Shaping an antibody against an Xre/MbcA/ParS-like antitoxin domain

An arginine stands in the last helix of the target, offering both a charged tip for hydrogen bonds and a long stem to pack against. It belongs to an antitoxin Xre/MbcA/ParS-like toxin-binding domain-containing protein from Cyclobacteriaceae, and the binder is an antibody Fv. All structures and binding outcomes here are computed, not measured.

Target sequence: MKNYSEKFETLTKDKFQNIMEEPMDIYLVANQGLAASFLSKFKEAFSLGLSQIAAILSSSEPTLYRRIKENKSLPKQEAIKLLEATDMFFHGEEVIGSKENFFKWMELPNTALGGLTPMEVISYPEGISKVRDLLHRIEYGVYS

Starting antibody: VH: DVQLQESGPSLVKPSQTLSLTCSVTGDSITSKYWSWIRKFPGNRLEYMGYVANDGGTAYNPSLKSRISITRDTSKNQYYLDLNSVTTEDTATYYCANQPFNYWGQGTLVTVSA VL: DIVLTQSPATLSVTPGNSVSLSCRASQSVYQLLHWYQQKSHESPRLLIKAVFILQSGIPSRFSGSGSGTDFTLSINSVETEDFGMYFCQQVNSQPLTFGGGTKLEIK

Here is the predicted structure of the unmutated complex.
């Protein structure tokens, strides 16, 4: 897992307080508290609708809207999944070659995912990991 | 704006080591996987192996320990060494990133007694 | 190793007509297959990743289809710049392998 902290801050024009260098860094950032305003940065950075983000987080639009309005720390489970999705999305943009092509690929049914789309799969338990493994195979031809 | 360029000898004698350099500009070699591919007479392409962003390597088993891929991050270069060459190693050698969207121009290496 | 068999070996076409190039894998590679074009004295050019993903700068007349073991590259209304060699590549298993190629030539 690459450290995308500086890349994400550059892309979203926001500063992380911590540098994520290792996979465990996601859990450390989530444990310190990830502000709900990160939801807005994530939405803007990846041009996603709030309903799509709710599906990724196993949450609802009204819940996410309230979290943004109150601007408190996200629940740890939501923070972890949001950071994992961010990391995977940056990796996917790099592997597929562009943001536009990556998100088109995310909406295509994929036989390696049993005919589901990558976007559908990331809402399931372990789904982000499965899509990350598929991206690794596209990039290198190895099982990660 | 990523560019790769192969350099090295165009003629190598049998039993010697073929050594090639790939010079990379426009990106850091620590940010991607970097590979060698060769094209034999008759248009057959063979994937030879890679050096990863962390310096780890993997090789096509068909090359049976004859192959070594190394890098020098300070020069932003990576290298191919192919030992104990024969005339069957005559090919055009390409360097490329993975996932294969940037390729060098290719360099023909002839193995001849 | 996974063997990729491309057919036909040579395809002669008049510009303006459409063609389909076949790539068949010896075992399933799911959708982990790429297509390349190589013109004389040039390096390979990536056209399509993972069966469907048209790369930046590649004309929309190129498209890919298939899954599992049978794959097709389609070129709708061939233009003179399209003549050359076409290769498929599987990225499902190491070692990564290429097909033997199809030569697309003017008729």
């Amino acid at each position: 897992m690459k450290n995308y902290s500086e890349k994400f801050e550059t892309l979203t024009k926001d500063k992380f307080q911590n540098i994520m260098e290792e996979p465990m860094d996601i859990y450390l950032v989530a444990n310190q508290g990830l502000a709900a305003s990160f939801l807005s940065k994530f939405k803007e950075a990846f041009s996603l609708g709030l309903s799509q983000i709710a599906a990724i987080l196993s949450s609802s639009e009204p819940t996410l809207y309230r979290r943004i309005k109150e601007n408190k720390s996200l629940p740890k489970q939501e923070a972890i999944k949001l950071l994992e999705a961010t990391d995977m999305f940056f990796h996917g943009e790099e592997v597929i070659g562009s943001k536009e092509n990556f998100f088109k690929w995310m909406e295509l049914p994929n036989t390696a995912l049993g005919g589901l789309t990558p976007m559908e799969v990331i809402s399931y338990p372990e789904g982000i990991s499965k899509v990350r493994d598929l991206l690794h195979r596209i990039e290198y031809g190895v099982y990660s | 704006d990523v560019q790769l360029q192969e350099s090295g000898p165009s003629l190598v004698k049998p039993s010697q080591t073929l050594s090639l350099t790939c010079s990379v500009t426009g990106d850091s070699i620590t940010s991607k996987y970097w590979s060698w591919i060769r094209k034999f007479p008759g248009n057959r392409l063979e994937y030879m192996g890679y050096v990863a962003n962390d310096g780890g390597t993997a090789y096509n088993p068909s090359l049976k320990s004859r192959i070594s891929i190394t890098r020098d991050t300070s020069k932003n270069q990576y290298y191919l060494d192919l030992n104990s060459v024969t005339t069957e190693d005559t090919a055009t050698y390409y360097c490329a990133n993975q996932p294969f969207n940037y390729w060098g121009q290719g360099t023909l290496v002839t193995v001849s007694a | 190793d996974i063997v990729l068999t491309q057919s036909p070996a040579t395809l002669s076409v008049t510009p303006g007509n459409s063609v389909s190039l076949s790539c068949r894998a010896s075992q399933s590679v799911y959708q982990l297959l790429h297509w390349y074009q190589q013109k004389s004295h040039e390096s390979p050019r990536l056209l399509i990743k993972a069966v469907f993903i048209l790369q930046s700068g590649i004309p929309s007349r190129f498209s890919g289809s298939g899954s599992g073991t049978d794959f097709t590259l389609s070129i709708n209304s061939v233009e003179t710049e399209d003549f050359g060699m076409y290769f498929c590549q599987q990225v499902n298993s190491q070692p990564l392998t290429f097909g033997g190629g199809t030569k697309l030539e003017i008729k």

H: and L: mark heavy- and light-chain residues, numbered sequentially along each chain, while target residues have no prefix. Each design is compared with its parent, the best design so far.

The first design puts arginine in place of H:Tyr33 and alanine in place of L:Leu96, and it likely loses on binding by a wide margin. In the parent, H:Tyr33 packs against Tyr140, while L:Leu96 grazes Tyr140 and Gly141. The variant has no reliable pose, so we can only infer that trading a ring for a charge and shortening the leucine leaves Tyr140 poorly supported.

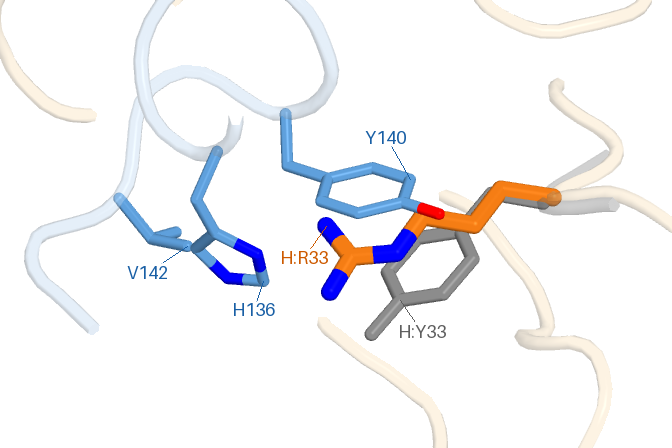
Arginine in place of H:Tyr33, laid onto the parent's pose near His136, Tyr140 and Val142, with the old side chain gray, the new one orange and target residues blue. These views use one predicted model apiece and draw its polar contacts as dashes; only those that persist from model to model count as bonds in the text.

With threonine in place of H:Pro99, tyrosine in place of L:Leu32 and glycine in place of L:Asn92, predicted affinity falls steeply. The original residues rest on Glu139, pack against Arg137 and Ile138, and hydrogen-bond to Arg137, respectively. Three contact points change at once and no convincing complex emerges, so the blame cannot be divided.

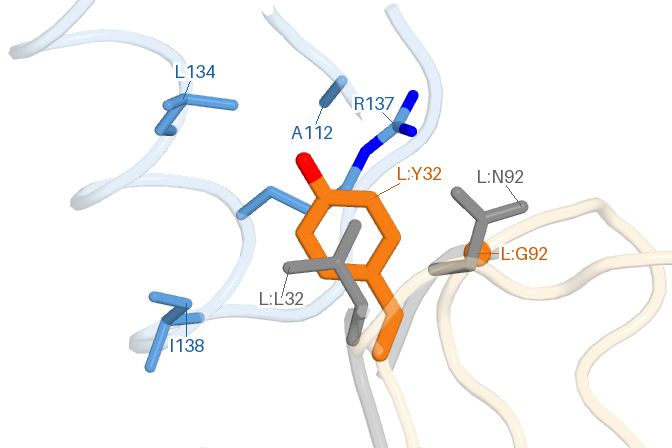
Tyrosine at L:32 and glycine at L:92, with Ala112, Leu134, Arg137 and Ile138.

When phenylalanine is modeled in place of L:Tyr30 and asparagine in place of L:Ser56, the complex is about as stable as before. The ring still covers Ala112 and now also meets Thr111, which suggests that the hydroxyl is dispensable. L:Asn56 only brushes Gly97, Ser98 and Asn101. The parent stays.

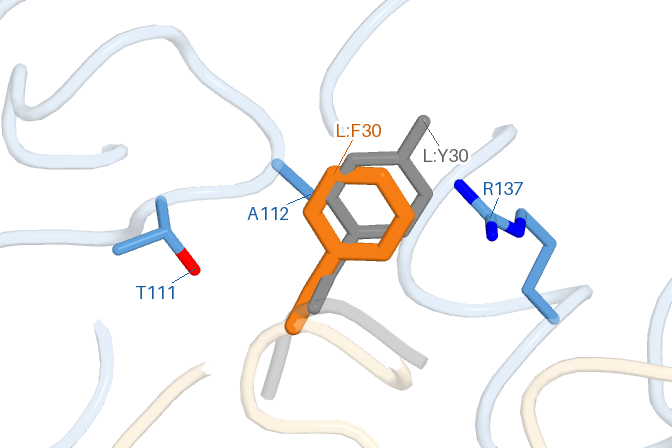
Phenylalanine at L:30, with Thr111, Ala112 and Arg137.

Glutamate in place of L:Gln31, with lysine in place of L:Ser93, is predicted to help binding. The glutamine hydrogen-bonds to Asn110 and the Thr111 backbone. Glutamate gives up the Asn110 bond but engages both backbone and side chain of Thr111, a pairing that suits a carboxylate's two acceptor oxygens. Nearby, L:Tyr30 gains packing on Thr111 and L:Lys49 on Ile138. Neither residue at L:93 makes steady contact, so glutamate is the likelier contributor, though it is not tested alone. Both swaps carry forward.

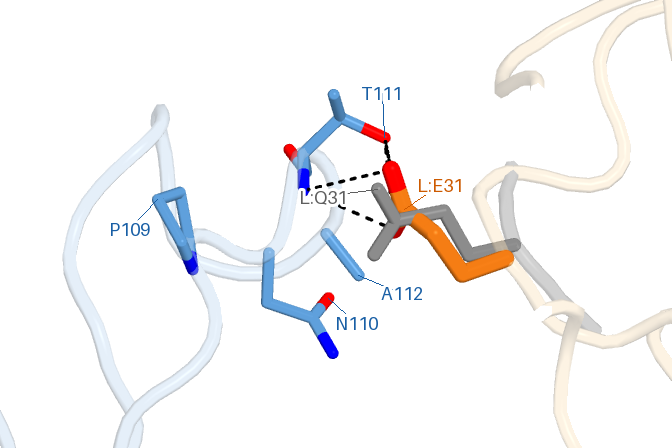
Glutamate at L:31, with Pro109, Asn110, Thr111 and Ala112.

Against this new parent, tryptophan in place of H:Tyr33, lysine in place of H:Pro99 and phenylalanine in place of L:Leu32 likely lose badly on binding. The old side chains pack on Tyr140, on Glu139 and on the patch of Leu134, Arg137 and Ile138. All three replacements are larger and may crowd the interface, but there is no dependable pose to confirm it.

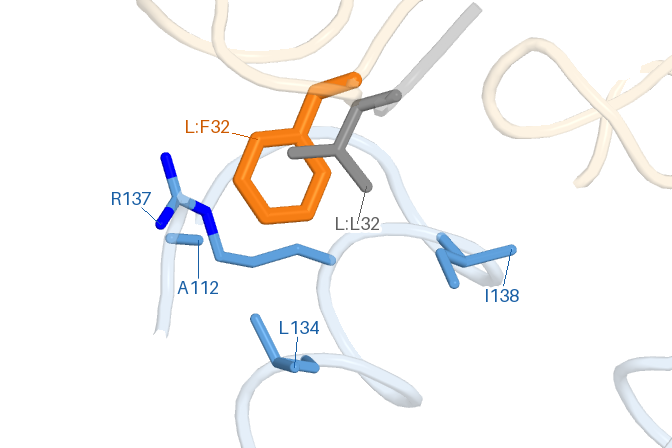
Phenylalanine at L:32, with Ala112, Leu134, Arg137 and Ile138.

For the design with aspartate in place of H:Asn101, glycine in place of L:Tyr30 and asparagine in place of L:Glu31, computed affinity drops sharply. H:Asn101 has no steady contact, but the other two hold Thr111 and Ala112. Glycine removes the ring, and asparagine may be too short to reach Thr111. Again the model finds no settled arrangement.

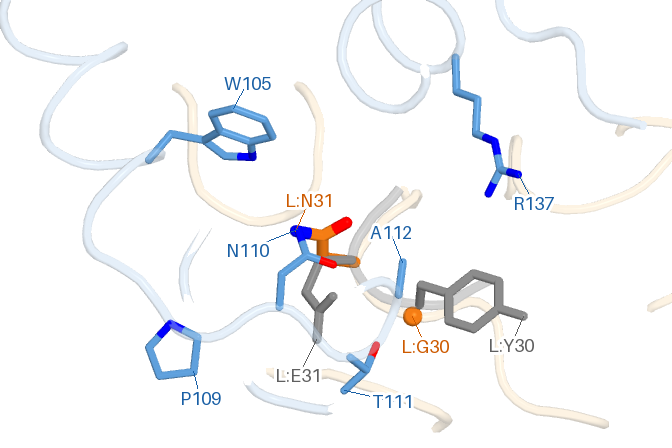
Asparagine at L:31 and glycine at L:30, with Trp105, Pro109 to Ala112 and Arg137.

Modeling phenylalanine in place of L:Leu32 and isoleucine in place of L:Leu96 leaves the complex's stability essentially unchanged. The ring keeps the leucine's contacts and adds Ala112, while L:96 goes from packing on Gly141 to skimming Tyr140. L:Gln94 gains contacts with Val142 and Tyr143, but H:Tyr50 leaves Val142. The parent stays. Since phenylalanine fits here, its earlier loss probably owes more to the accompanying heavy-chain swaps.

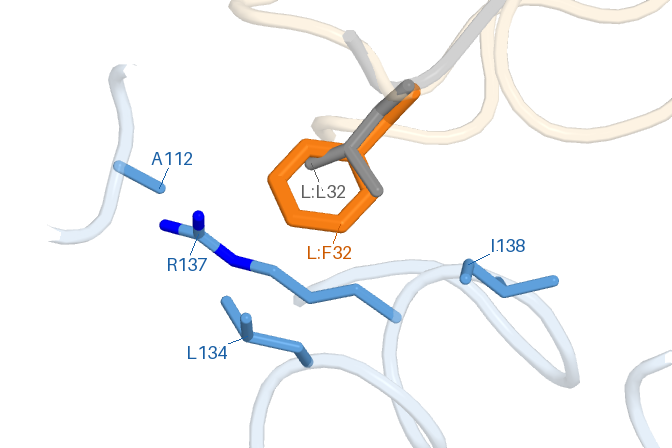
Phenylalanine at L:32 beside Ala112, Leu134, Arg137 and Ile138.

Proline in place of L:Ala50, with tyrosine in place of L:Asn92, is expected to hurt binding. Proline presses on Trp105, which alanine only grazes, and L:Ile53 loses contact with Ile96. Tyrosine lies against Arg137 without the asparagine's hydrogen bond, and packing may be a poor substitute beside that charged group.

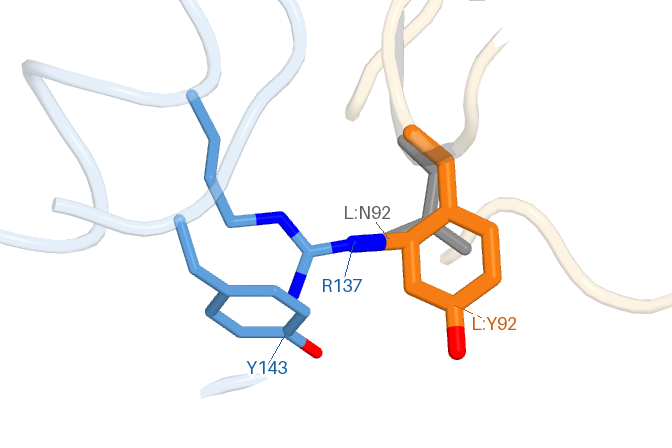
Tyrosine at L:92, with Arg137 and Tyr143.

Tyrosine in place of L:Phe52, isoleucine in place of L:Asn92 and threonine in place of L:Lys93 likely lose heavily to the parent on binding. The ring at L:52 still packs on Leu108, and L:Thr93 hardly reaches Val142. L:Ile92 and L:Gln94 form backbone bonds with Val142, but the Arg137 bond disappears, as does packing by H:Tyr50 on Val142 and L:Leu96 on Gly141. The missing Arg137 bond is again a suspect.

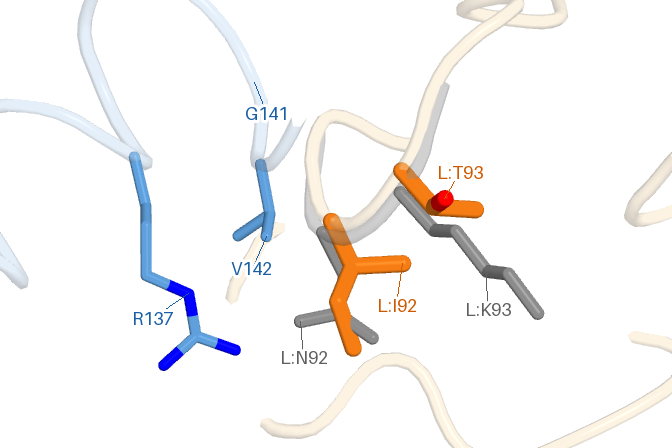
Isoleucine at L:92 and threonine at L:93, with Arg137, Gly141 and Val142.

With phenylalanine in place of L:Ile53 and asparagine in place of L:Gln55, predicted affinity rises. Isoleucine packs on Ile96, Asn101 and Trp105, and the ring extends that coverage to Lys104 and Leu108, plausibly burying more nonpolar surface. L:55 loses a faint touch on Ile96. Elsewhere, L:His34 bonds to the Ile138 backbone and L:Ala50 packs on that residue, although several contacts go, including the L:Leu54 backbone bond to Asn101. The pair carries forward.

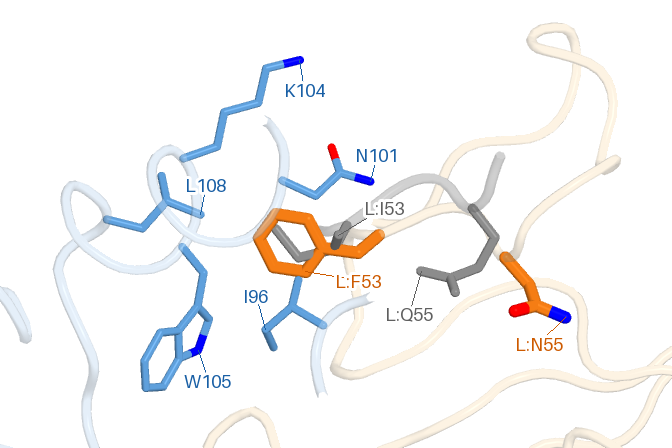
Phenylalanine at L:53 and asparagine at L:55, with Ile96, Asn101, Lys104, Trp105 and Leu108.

When serine is modeled in place of L:Glu31, glycine in place of L:Ala50 and valine in place of L:Phe53, the complex is strongly destabilized. Each swap shrinks a side chain that touches the target, at Thr111, Ile138 and the Trp105 patch respectively. No trustworthy pose results, perhaps because too much contact is removed at once.

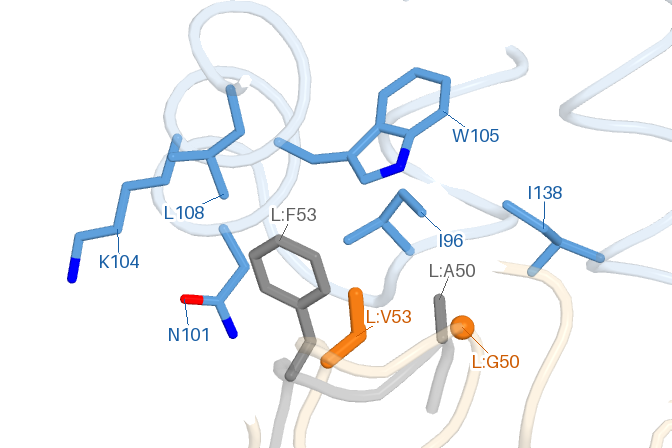
Valine at L:53 and glycine at L:50, with Ile96, Asn101, Lys104, Trp105, Leu108 and Ile138.

Phenylalanine in place of H:Tyr50, with proline in place of L:Leu32, is predicted to hurt binding greatly. The ring shifts from Val142 to Tyr143, and proline still touches Arg137 and Ile138. However, neighboring L:Glu31 loses both Thr111 bonds, possibly because proline constrains their shared loop, and H:Gln98 loses its bond to the Tyr140 backbone. New backbone bonds along Tyr140 to Val142 apparently do not compensate.

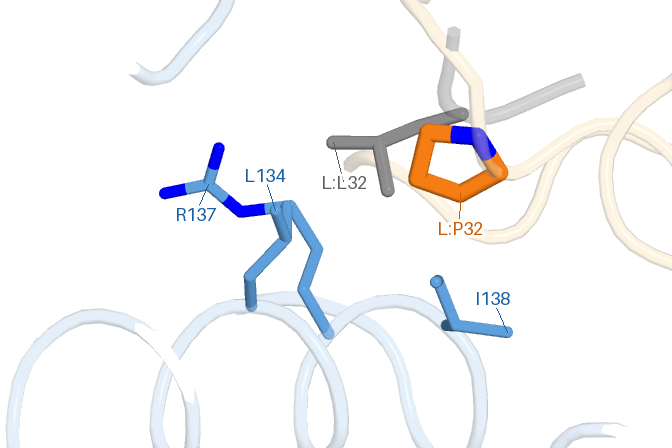
Proline at L:32, with Leu134, Arg137 and Ile138.

Threonine in place of L:Tyr30 and glutamine in place of L:Glu31 likely lose on binding. Threonine keeps the packing on Thr111 and Ala112, albeit with a smaller side chain. Glutamine turns to Asn110 and abandons both Thr111 bonds, which supports the idea that Thr111 is the more valuable partner.

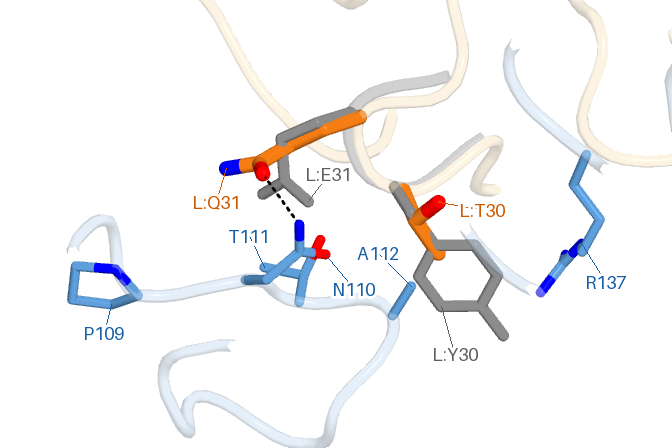
Glutamine at L:31 and threonine at L:30, with Pro109 to Ala112 and Arg137.

With arginine in place of H:Thr30, isoleucine in place of L:Phe53 and threonine in place of L:Val91, computed affinity rises. Valine sits loosely near Arg137, Ile138 and Gly141, whereas the similarly shaped threonine bonds to the Arg137 backbone and packs on Ile138. Isoleucine gives up Ile96 and Leu108, so a ring at L:53 seems optional. H:30 makes no steady contact before or after, yet H:Lys32 gains a salt bridge to Glu94, H:Tyr50 a hydrogen bond to Tyr143 and H:Ala58 packing on Tyr143. These gains may outweigh the lost H:Gln98 and L:His34 bonds and H:Tyr50's departure from Val142. All three swaps are kept.

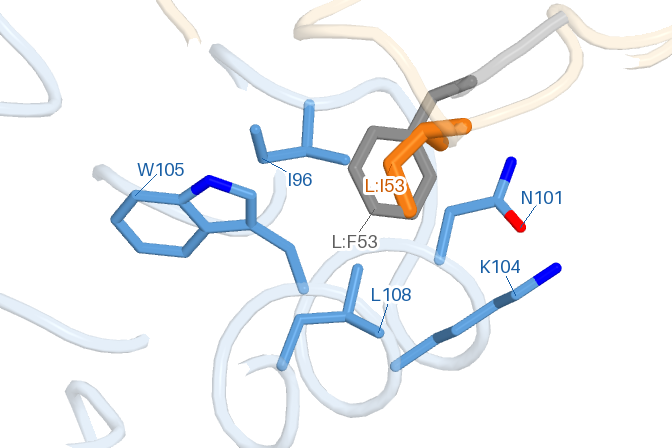
Isoleucine at L:53, with Ile96, Asn101, Lys104, Trp105 and Leu108.

This design is the best overall. It differs from the start by H:Arg30, L:Glu31, L:Asn55, L:Thr91 and L:Lys93 and is predicted to bind far better, though confidence in its modeled interface is only moderate.

Final antibody: VH: DVQLQESGPSLVKPSQTLSLTCSVTGDSIRSKYWSWIRKFPGNRLEYMGYVANDGGTAYNPSLKSRISITRDTSKNQYYLDLNSVTTEDTATYYCANQPFNYWGQGTLVTVSA VL: DIVLTQSPATLSVTPGNSVSLSCRASQSVYELLHWYQQKSHESPRLLIKAVFILNSGIPSRFSGSGSGTDFTLSINSVETEDFGMYFCQQTNKQPLTFGGGTKLEIK

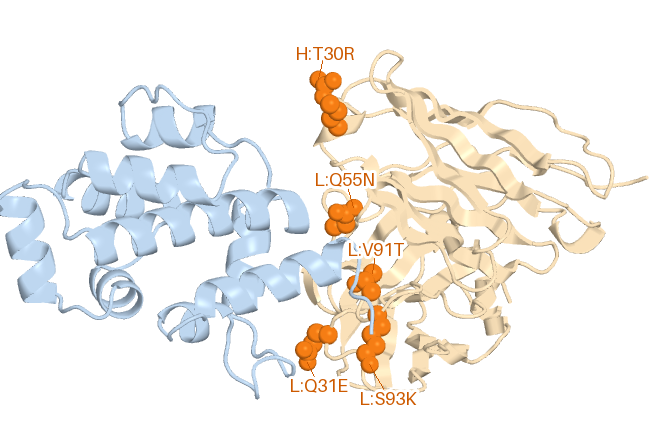
The whole final complex, with the target pale blue, the antibody pale orange and side chains that differ from the start as orange spheres.

For this target, the predictions favor hydrogen-bonding side chains at L:92 and L:91 for Arg137 and its backbone, and glutamate at L:31 for Thr111. Around these they favor an aromatic ring at L:30 over Ala112, leucine or phenylalanine at L:32 against Arg137 and Ile138, and isoleucine or phenylalanine at L:53 on Trp105, with L:Phe52 covering Leu108. On the heavy chain, they favor keeping H:Tyr33 on Tyr140, H:Pro99 on Glu139 and H:Tyr50 by Tyr143. They disfavor proline at L:32 or L:50, giving up the Arg137 or Thr111 bonds, and shrinking several contact residues together. Because every design combines swaps, each of these preferences remains an inference.